Researcher: The target is the tail fiber assembly protein of Yersinia entomophaga: GKFVKDPQYKIIKANAKKDDLISYALKKMKPLEFAEDLNISLGAVGPTLNDWKSYVIKLYETDTSADEIEWPLKPE

The starting antibody Fv, numbered sequentially along each chain, is: VH: EVQLVESGGGLVQPGGSLRLSCAASGFSISSRRIHWVRQAPGKGLEWVASIRPKKGTTSYADSVKGRFTISADTSKNTAYLQMNSLRAEDTAVYYCARYGIYESDGGSSYYLDYWGQGTLVTVSS VL: DIQMTQSPSSLSASVGDRVTITCRASQSIYSALAWYQQKPGSAPSLLIYSASTLQSGVPSRFSGSRSGTDFTLTISSLQPEDFATYYCQQGKDPPRATFGQGTKVEIK

The predicted pose of the binder on its target:
Amino acid sequence: GKFVKDPQYKIIKANAKKDDLISYALKKMKPLEFAEDLNISLGAVGPTLNDWKSYVIKLYETDTSADEIEWPLKPE
Amino acid sequence: EVQLVESGGGLVQPGGSLRLSCAASGFSISSRRIHWVRQAPGKGLEWVASIRPKKGTTSYADSVKGRFTISADTSKNTAYLQMNSLRAEDTAVYYCARYGIYESDGGSSYYLDYWGQGTLVTVSS
Amino acid sequence: DIQMTQSPSSLSASVGDRVTITCRASQSIYSALAWYQQKPGSAPSLLIYSASTLQSGVPSRFSGSRSGTDFTLTISSLQPEDFATYYCQQGKDPPRATFGQGTKVEIK
Repeated sequence: GKFVKDPQYKIIKANAKKDDLISYALKKMKPLEFAEDLNISLGAVGPTLNDWKSYVIKLYETDTSADEIEWPLKPE
Repeated sequence: EVQLVESGGGLVQPGGSLRLSCAASGFSISSRRIHWVRQAPGKGLEWVASIRPKKGTTSYADSVKGRFTISADTSKNTAYLQMNSLRAEDTAVYYCARYGIYESDGGSSYYLDYWGQGTLVTVSS
Repeated sequence: DIQMTQSPSSLSASVGDRVTITCRASQSIYSALAWYQQKPGSAPSLLIYSASTLQSGVPSRFSGSRSGTDFTLTISSLQPEDFATYYCQQGKDPPRATFGQGTKVEIK
């Protein structure tokens, strides 16, 4: 069966998690990008656009085929 | 049983060179980050360098950049620390250690779960 | 770079005392904090990872906690074998493994 101790299944699940996290980060970035484009100050204390960009790059570079996957920490 | 065994320490003159070895058993070094941490006599722990052998990526403390080189030979399951242009302040016990990984909802975090016994480097005229 | 500030640098206590050691990170590291024990002449050994999770084989008198960027190691009832130096270490930024300055615990 494909689900028990199948390395391919583990990689597929990890890639799905990676895609979900990238999508989450891009959604968080969109208002910050619009504010920057429109020169609007949101006044919020929280992750900057650069914090989210760095996180997305770290996610993109994450080796999901590794025995122990190194997930970057979400910005807070 | 996970083990890390350092070797290659000794007495060397300022400006000299030494190569330390960290032989791993019980796991593949290609699966983990390997670190060198040193401790000068009577002092605290100081991180020196790390390598991710699978990717070949390395990082160094400012105090050793340009003088020390970390490397790994996965076929021998061994990491190395090449130390050049040694100074008196490099005198220390040098430990190698392995990162373990703890996953949470926010991502991965890291801790040094296994340490070697250390090898003494003395830099003295 | 993340800096770890540990206090006190040393303390003296009697067997049975409650001992508290603190560590502050210069920025948020979430719960990516480990505690190590080092006895004289030996390599450090892991006590606690992820701020509060005890490593296998570590006695339950050891505990860790987090409040923001402040982290605490507590020994609820000090034993003679707990004479050692204790270090915190940030585990958020995996190329690096930054340590606190250490706390030497001496038995009165």

Modeller: Every structure and outcome here is a computed prediction, untested by experiment.

Researcher: What does heavy R33→A + heavy I101→Y do?

Modeller: The modelled interface deteriorates. In the parent, the best design so far, heavy R33 forms a salt bridge with target E70, and heavy I101 rests against target E68. Alanine cannot keep that bridge, but this design has no reliable placement, and neither swap can be blamed alone.

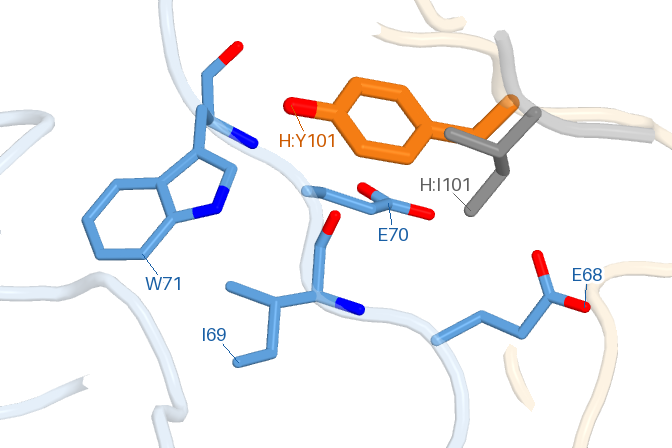
Heavy I101→Y overlaid on the parent's pose, with the old side chain gray, the new one orange and target E68, I69, E70 and W71 blue. These views use one predicted model apiece and draw its polar contacts as dashes; the text follows the consensus of the predictions, so the two can differ.

Researcher: And heavy I101→D + heavy Y110→D?

Modeller: A predicted loss. These CDR-H3 residues originally lie against target E68 and E70, respectively. The new contacts are uncertain, but aspartates facing glutamates would plausibly be repelled.

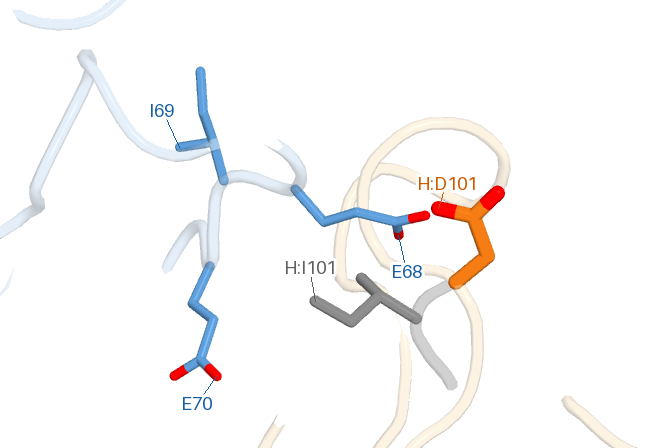
Heavy I101→D overlaid on the parent's pose, with target E68, I69 and E70.

Researcher: What about heavy E103→V + light Y30→K?

Modeller: It is a poorer predicted binder. In the parent, heavy E103 hydrogen-bonds to target W71, while light Y30 in CDR-L1 covers target L73 and E76. Losing the carboxylate or the ring could matter, though the new arrangement is unresolved.

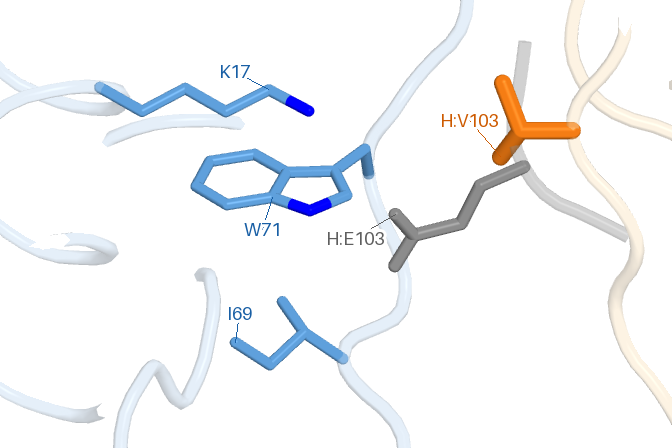
Heavy E103→V overlaid on the parent's pose, with target K17, I69 and W71.

Researcher: How does heavy R32→K fare?

Modeller: The modelled interface improves, and this becomes the parent. Both arginine and lysine at this CDR-H1 position form a salt bridge with target E68, so the contacts don't explain the gain.

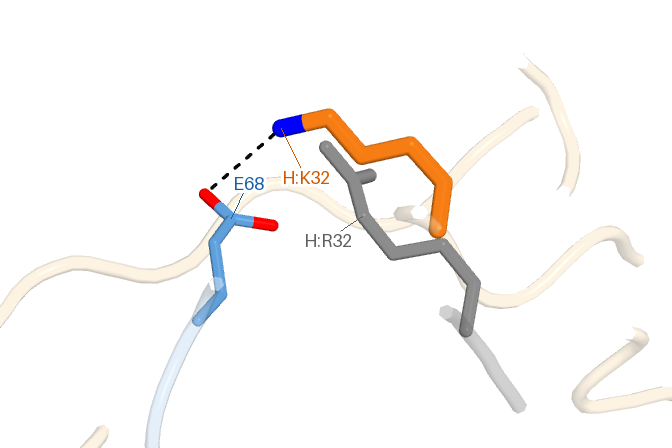
Heavy R32→K with target E68.

Researcher: And heavy Y110→F + light Y30→L?

Modeller: The prediction is about level, so the parent stays. Phenylalanine still meets target E70, and leucine keeps target L73 and E76 while losing P75. A nonaromatic hydrophobic side chain seems adequate at light 30.

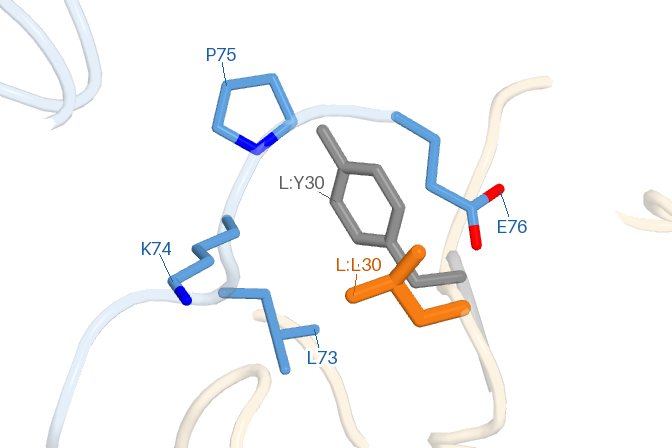
Light Y30→L with target L73, K74, P75 and E76.

Researcher: What about heavy Y110→F alone?

Modeller: The modelled interface holds steady, and the swap is not kept. The ring stays against target E70, which heavy R33 now also leans on. The tyrosine hydroxyl appears dispensable in this parent.

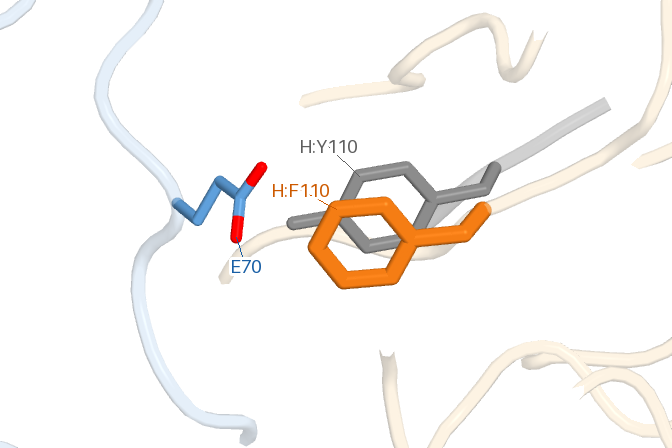
Heavy Y110→F with target E70.

Researcher: What comes of heavy S31→K + heavy E103→M?

Modeller: A predicted loss. In the parent, heavy S31 only grazes target E68, and heavy E103 lies against target W71. Lysine might seem suited to the acidic patch, but without a dependable pose the cause stays open.

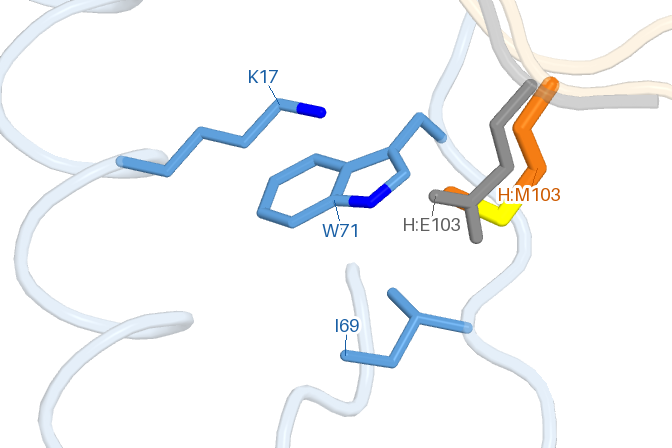
Heavy E103→M with target K17, I69 and W71.

Researcher: And heavy R33→Y + heavy E103→V + light Y30→K?

Modeller: The modelled interface deteriorates sharply. The swaps remove the charge paired with target E70, the glutamate against target W71 and the ring over target L73, P75 and E76. No trustworthy pose emerges, perhaps because several anchors change together.

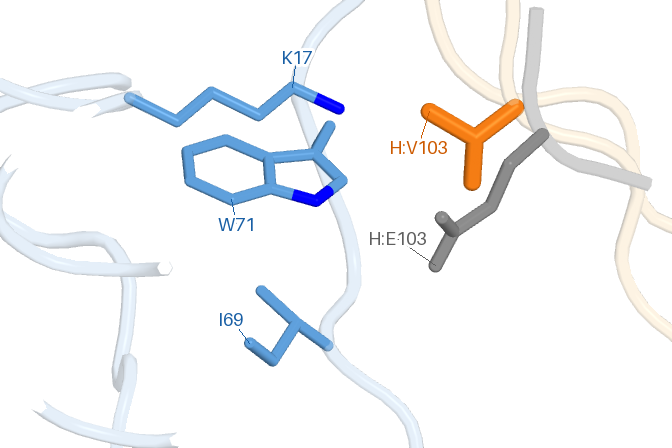
Heavy E103→V overlaid on the parent's pose, with target K17, I69 and W71.

Researcher: How about heavy R52→Y + heavy S108→D?

Modeller: It is a far poorer predicted binder. Heavy R52 only brushes target E70 in the parent, but heavy S108 hydrogen-bonds to the backbone of target I69 and W71 and sits against E70. Aspartate there may be repelled, although the new geometry is uncertain and the swaps cannot be separated.

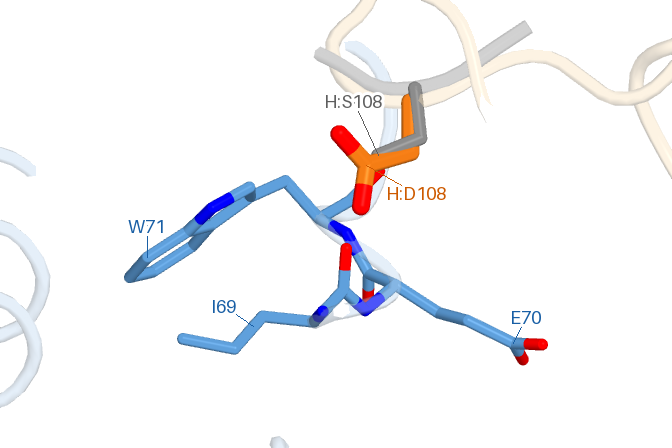
Heavy S108→D overlaid on the parent's pose, with target I69, E70 and W71.

Researcher: What does heavy I101→L do?

Modeller: It brings a predicted loss. Both isomers touch target E68 and E70, so the contacts offer no explanation. Isoleucine's branching near the backbone may suit the loop better.

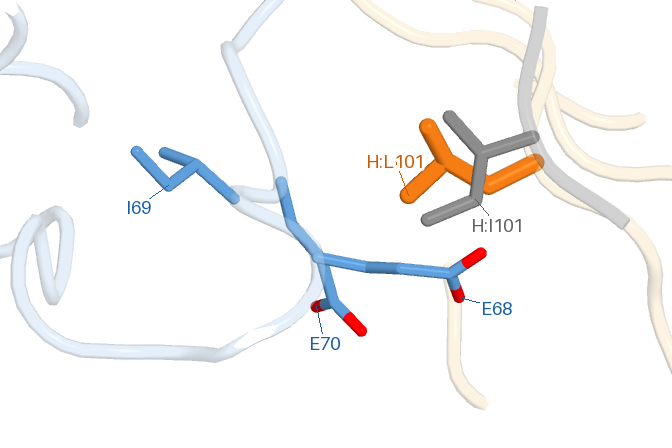
Heavy I101→L with target E68, I69 and E70.

Researcher: And heavy S108→H?

Modeller: The modelled interface deteriorates. Histidine keeps the hydrogen bonds to target I69 and W71 but leaves target E70, against which heavy R33 and R52 now settle. Heavy G106 also loses its backbone bond to target K74, suggesting that the bulkier residue shifts the loop.

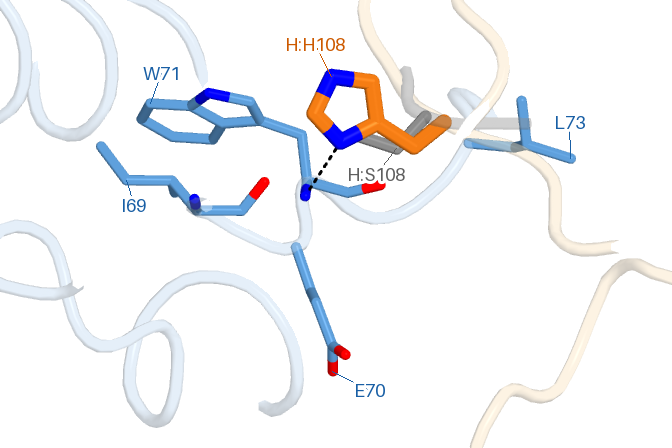
Heavy S108→H with target I69, E70, W71 and L73.

Researcher: What about heavy G107→T + light Y30→D?

Modeller: A large predicted loss. Heavy G107 skims target W71, P72 and L73, where threonine may not fit. Aspartate at light 30 replaces a packing ring with negative charge near target E76. Either could hurt, but the design cannot be placed reliably.

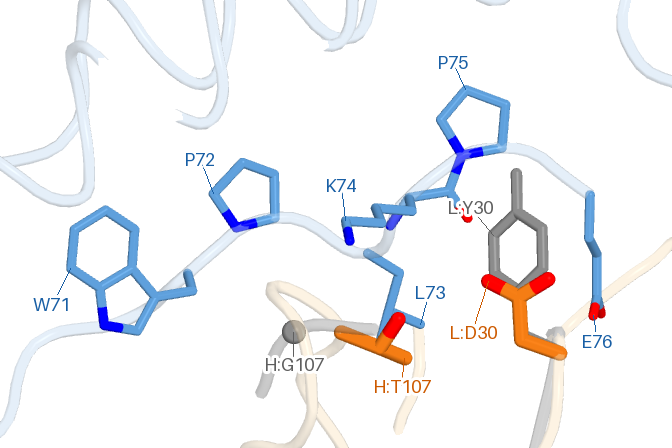
Light Y30→D + heavy G107→T overlaid on the parent's pose, with target W71 through E76.

Researcher: And heavy G106→E + light Y30→W?

Modeller: This is a better predicted binder, and both swaps carry forward. Heavy 106 keeps its backbone bond to target K74. Tryptophan retains target L73 and E76, trades P75 for K74 and hydrogen-bonds to that lysine's backbone. The broader ring may help, as may an acid near target K74, but neither is isolated.

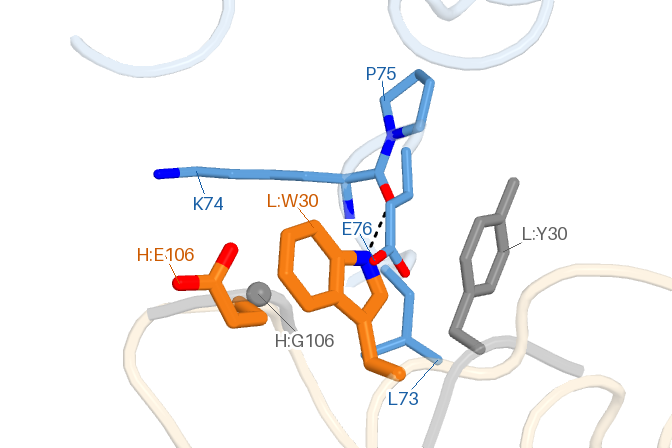
Light Y30→W + heavy G106→E with target L73, K74, P75 and E76.

Researcher: How does heavy D105→E + heavy S109→Y fare?

Modeller: The modelled interface improves, giving a new parent. Either acid at heavy 105 scarcely reaches target K74. Heavy 109, previously without a stable contact, now lies against target L73, plausibly burying hydrophobic surface. Heavy K54 also gains a salt bridge to target D63, and heavy Y110 a hydrogen bond to target E70, so the benefit may be spread out.

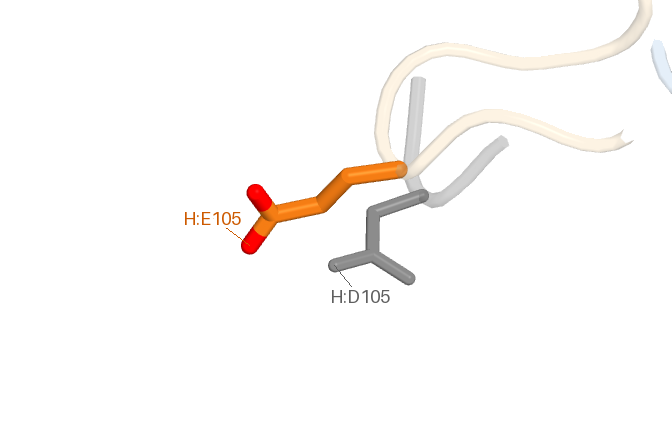
Heavy D105→E, with no target residue near enough to draw.

Researcher: What about heavy R33→A + heavy E103→D?

Modeller: A predicted loss. Alanine gives up the salt bridge to target E70. The shorter aspartate loses this parent's bridge to target K17 and hardly reaches W71. The bridge from heavy K54 to target D63 goes too, so weaker charge pairing is a plausible cause.

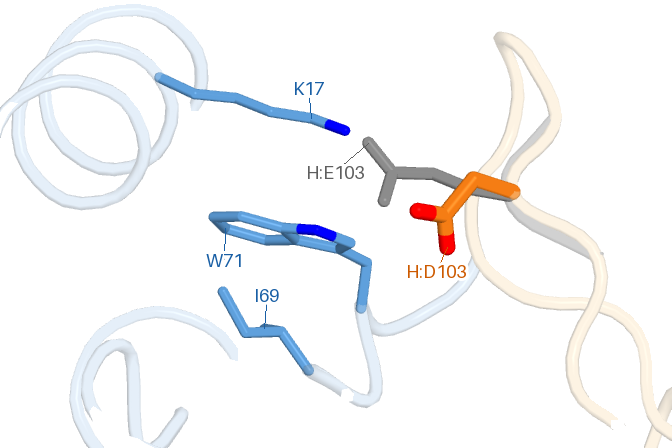
Heavy E103→D with target K17, I69 and W71.

Researcher: And heavy I101→L + light W30→K?

Modeller: It is a poorer predicted binder. Leucine keeps target E68 and E70. Lysine retains target E76 and the bond to K74's backbone but stops packing against L73 and K74, while light S28 loses target E76. That may matter, though heavy I101→L was already unfavorable alone.

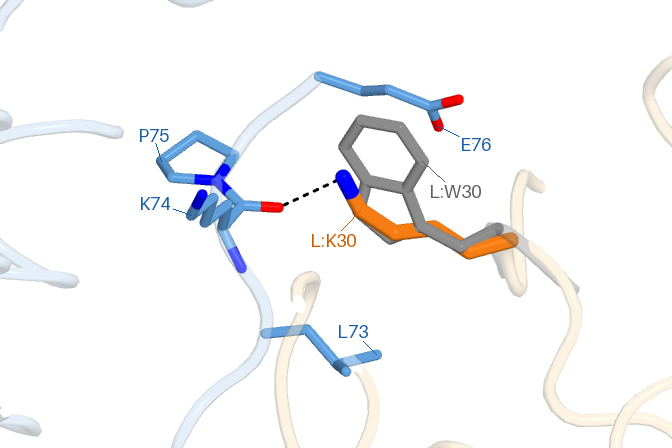
Light W30→K with target L73, K74, P75 and E76.

Researcher: What comes of heavy K54→E + heavy E103→D + light W30→Y?

Modeller: A predicted gain, and all three enter the parent. Heavy 54 in CDR-H2 exchanges its bridge to target D63 for contact with A66 and a hydrogen bond to D67's backbone, despite their like charges. Heavy R52 gains a bond to target E68's backbone and packing against E70, and heavy K55 meets target D63.

Meanwhile, heavy D103 loses target K17 and most contact with W71, and light Y30 keeps the bond to target K74 without packing there. Hydrogen bonds from heavy S108 to target I69 and heavy Y110 to target E70 disappear, as does light S28's packing against target E76. The CDR-H2 rearrangement may outweigh these costs, but no single swap earns the credit.

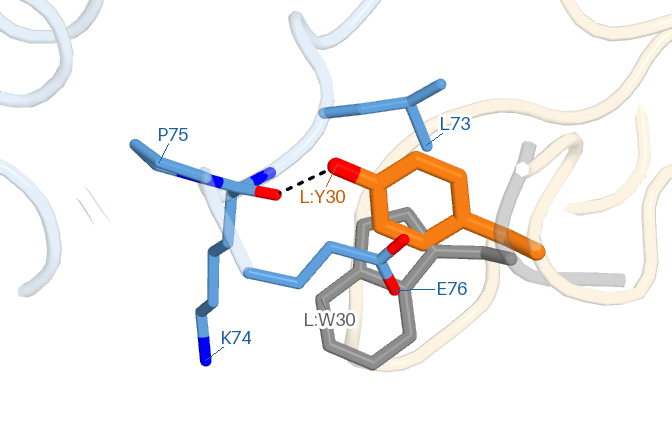
Light W30→Y with target L73, K74, P75 and E76.

Researcher: And heavy K32→R + heavy E106→G + heavy Y110→L?

Modeller: The modelled interface deteriorates greatly. Arginine loses the salt bridge to target E68, while glycine keeps the backbone bond to target K74 and leucine still meets target E70. Light Y30 loses its bond to target K74, and light K92 leaves target L73. New contacts, including a bridge from light R66 to target E76, apparently fail to compensate.

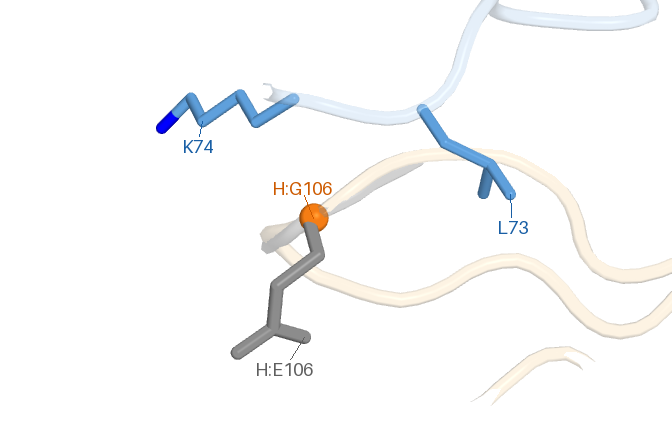
Heavy E106→G with target L73 and K74.

Researcher: Which design is best overall?

Modeller: The one with heavy R32→K + K54→E + E103→D + D105→E + G106→E + S109→Y and the original light chain. It is a far better predicted binder than the start, with a confidently modelled interface: VH: EVQLVESGGGLVQPGGSLRLSCAASGFSISSKRIHWVRQAPGKGLEWVASIRPEKGTTSYADSVKGRFTISADTSKNTAYLQMNSLRAEDTAVYYCARYGIYDSEEGSYYYLDYWGQGTLVTVSS VL: DIQMTQSPSSLSASVGDRVTITCRASQSIYSALAWYQQKPGSAPSLLIYSASTLQSGVPSRFSGSRSGTDFTLTISSLQPEDFATYYCQQGKDPPRATFGQGTKVEIK

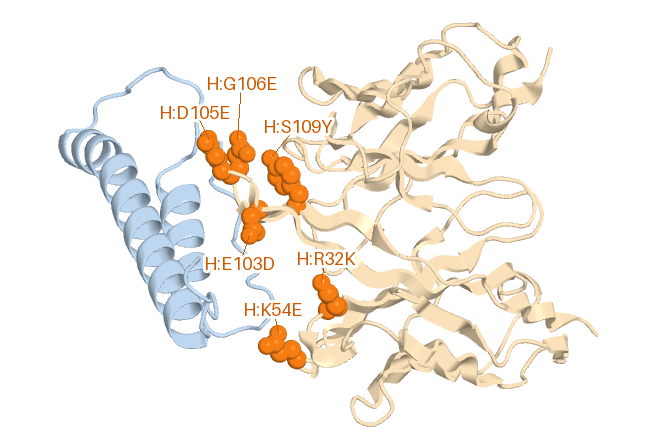
The final complex, with the target pale blue, the binder pale orange and side chains differing from the start as orange spheres.

Researcher: What does this target want from a binder?

Modeller: The predictions favor positive charges facing its acidic loop: heavy K32 at target E68, heavy R33 and R52 at target E70, and heavy K55 at target D63, though heavy 54 accommodates glutamate. They favor isoleucine at heavy 101, a small serine at heavy 108 and an aromatic ring at heavy 110, with CDR-H3 backbone bonds to target W71 and K74. Around target L73, they favor hydrophobic packing from heavy Y109 and from tyrosine, tryptophan or leucine at light 30.

They disfavor leucine at heavy 101 and histidine at heavy 108. On the weaker evidence of combined swaps, they also argue against removing heavy R33, placing a charge at light 30, making heavy 103 hydrophobic, or putting aspartate at heavy 101, 108 or 110 beside the target's glutamates.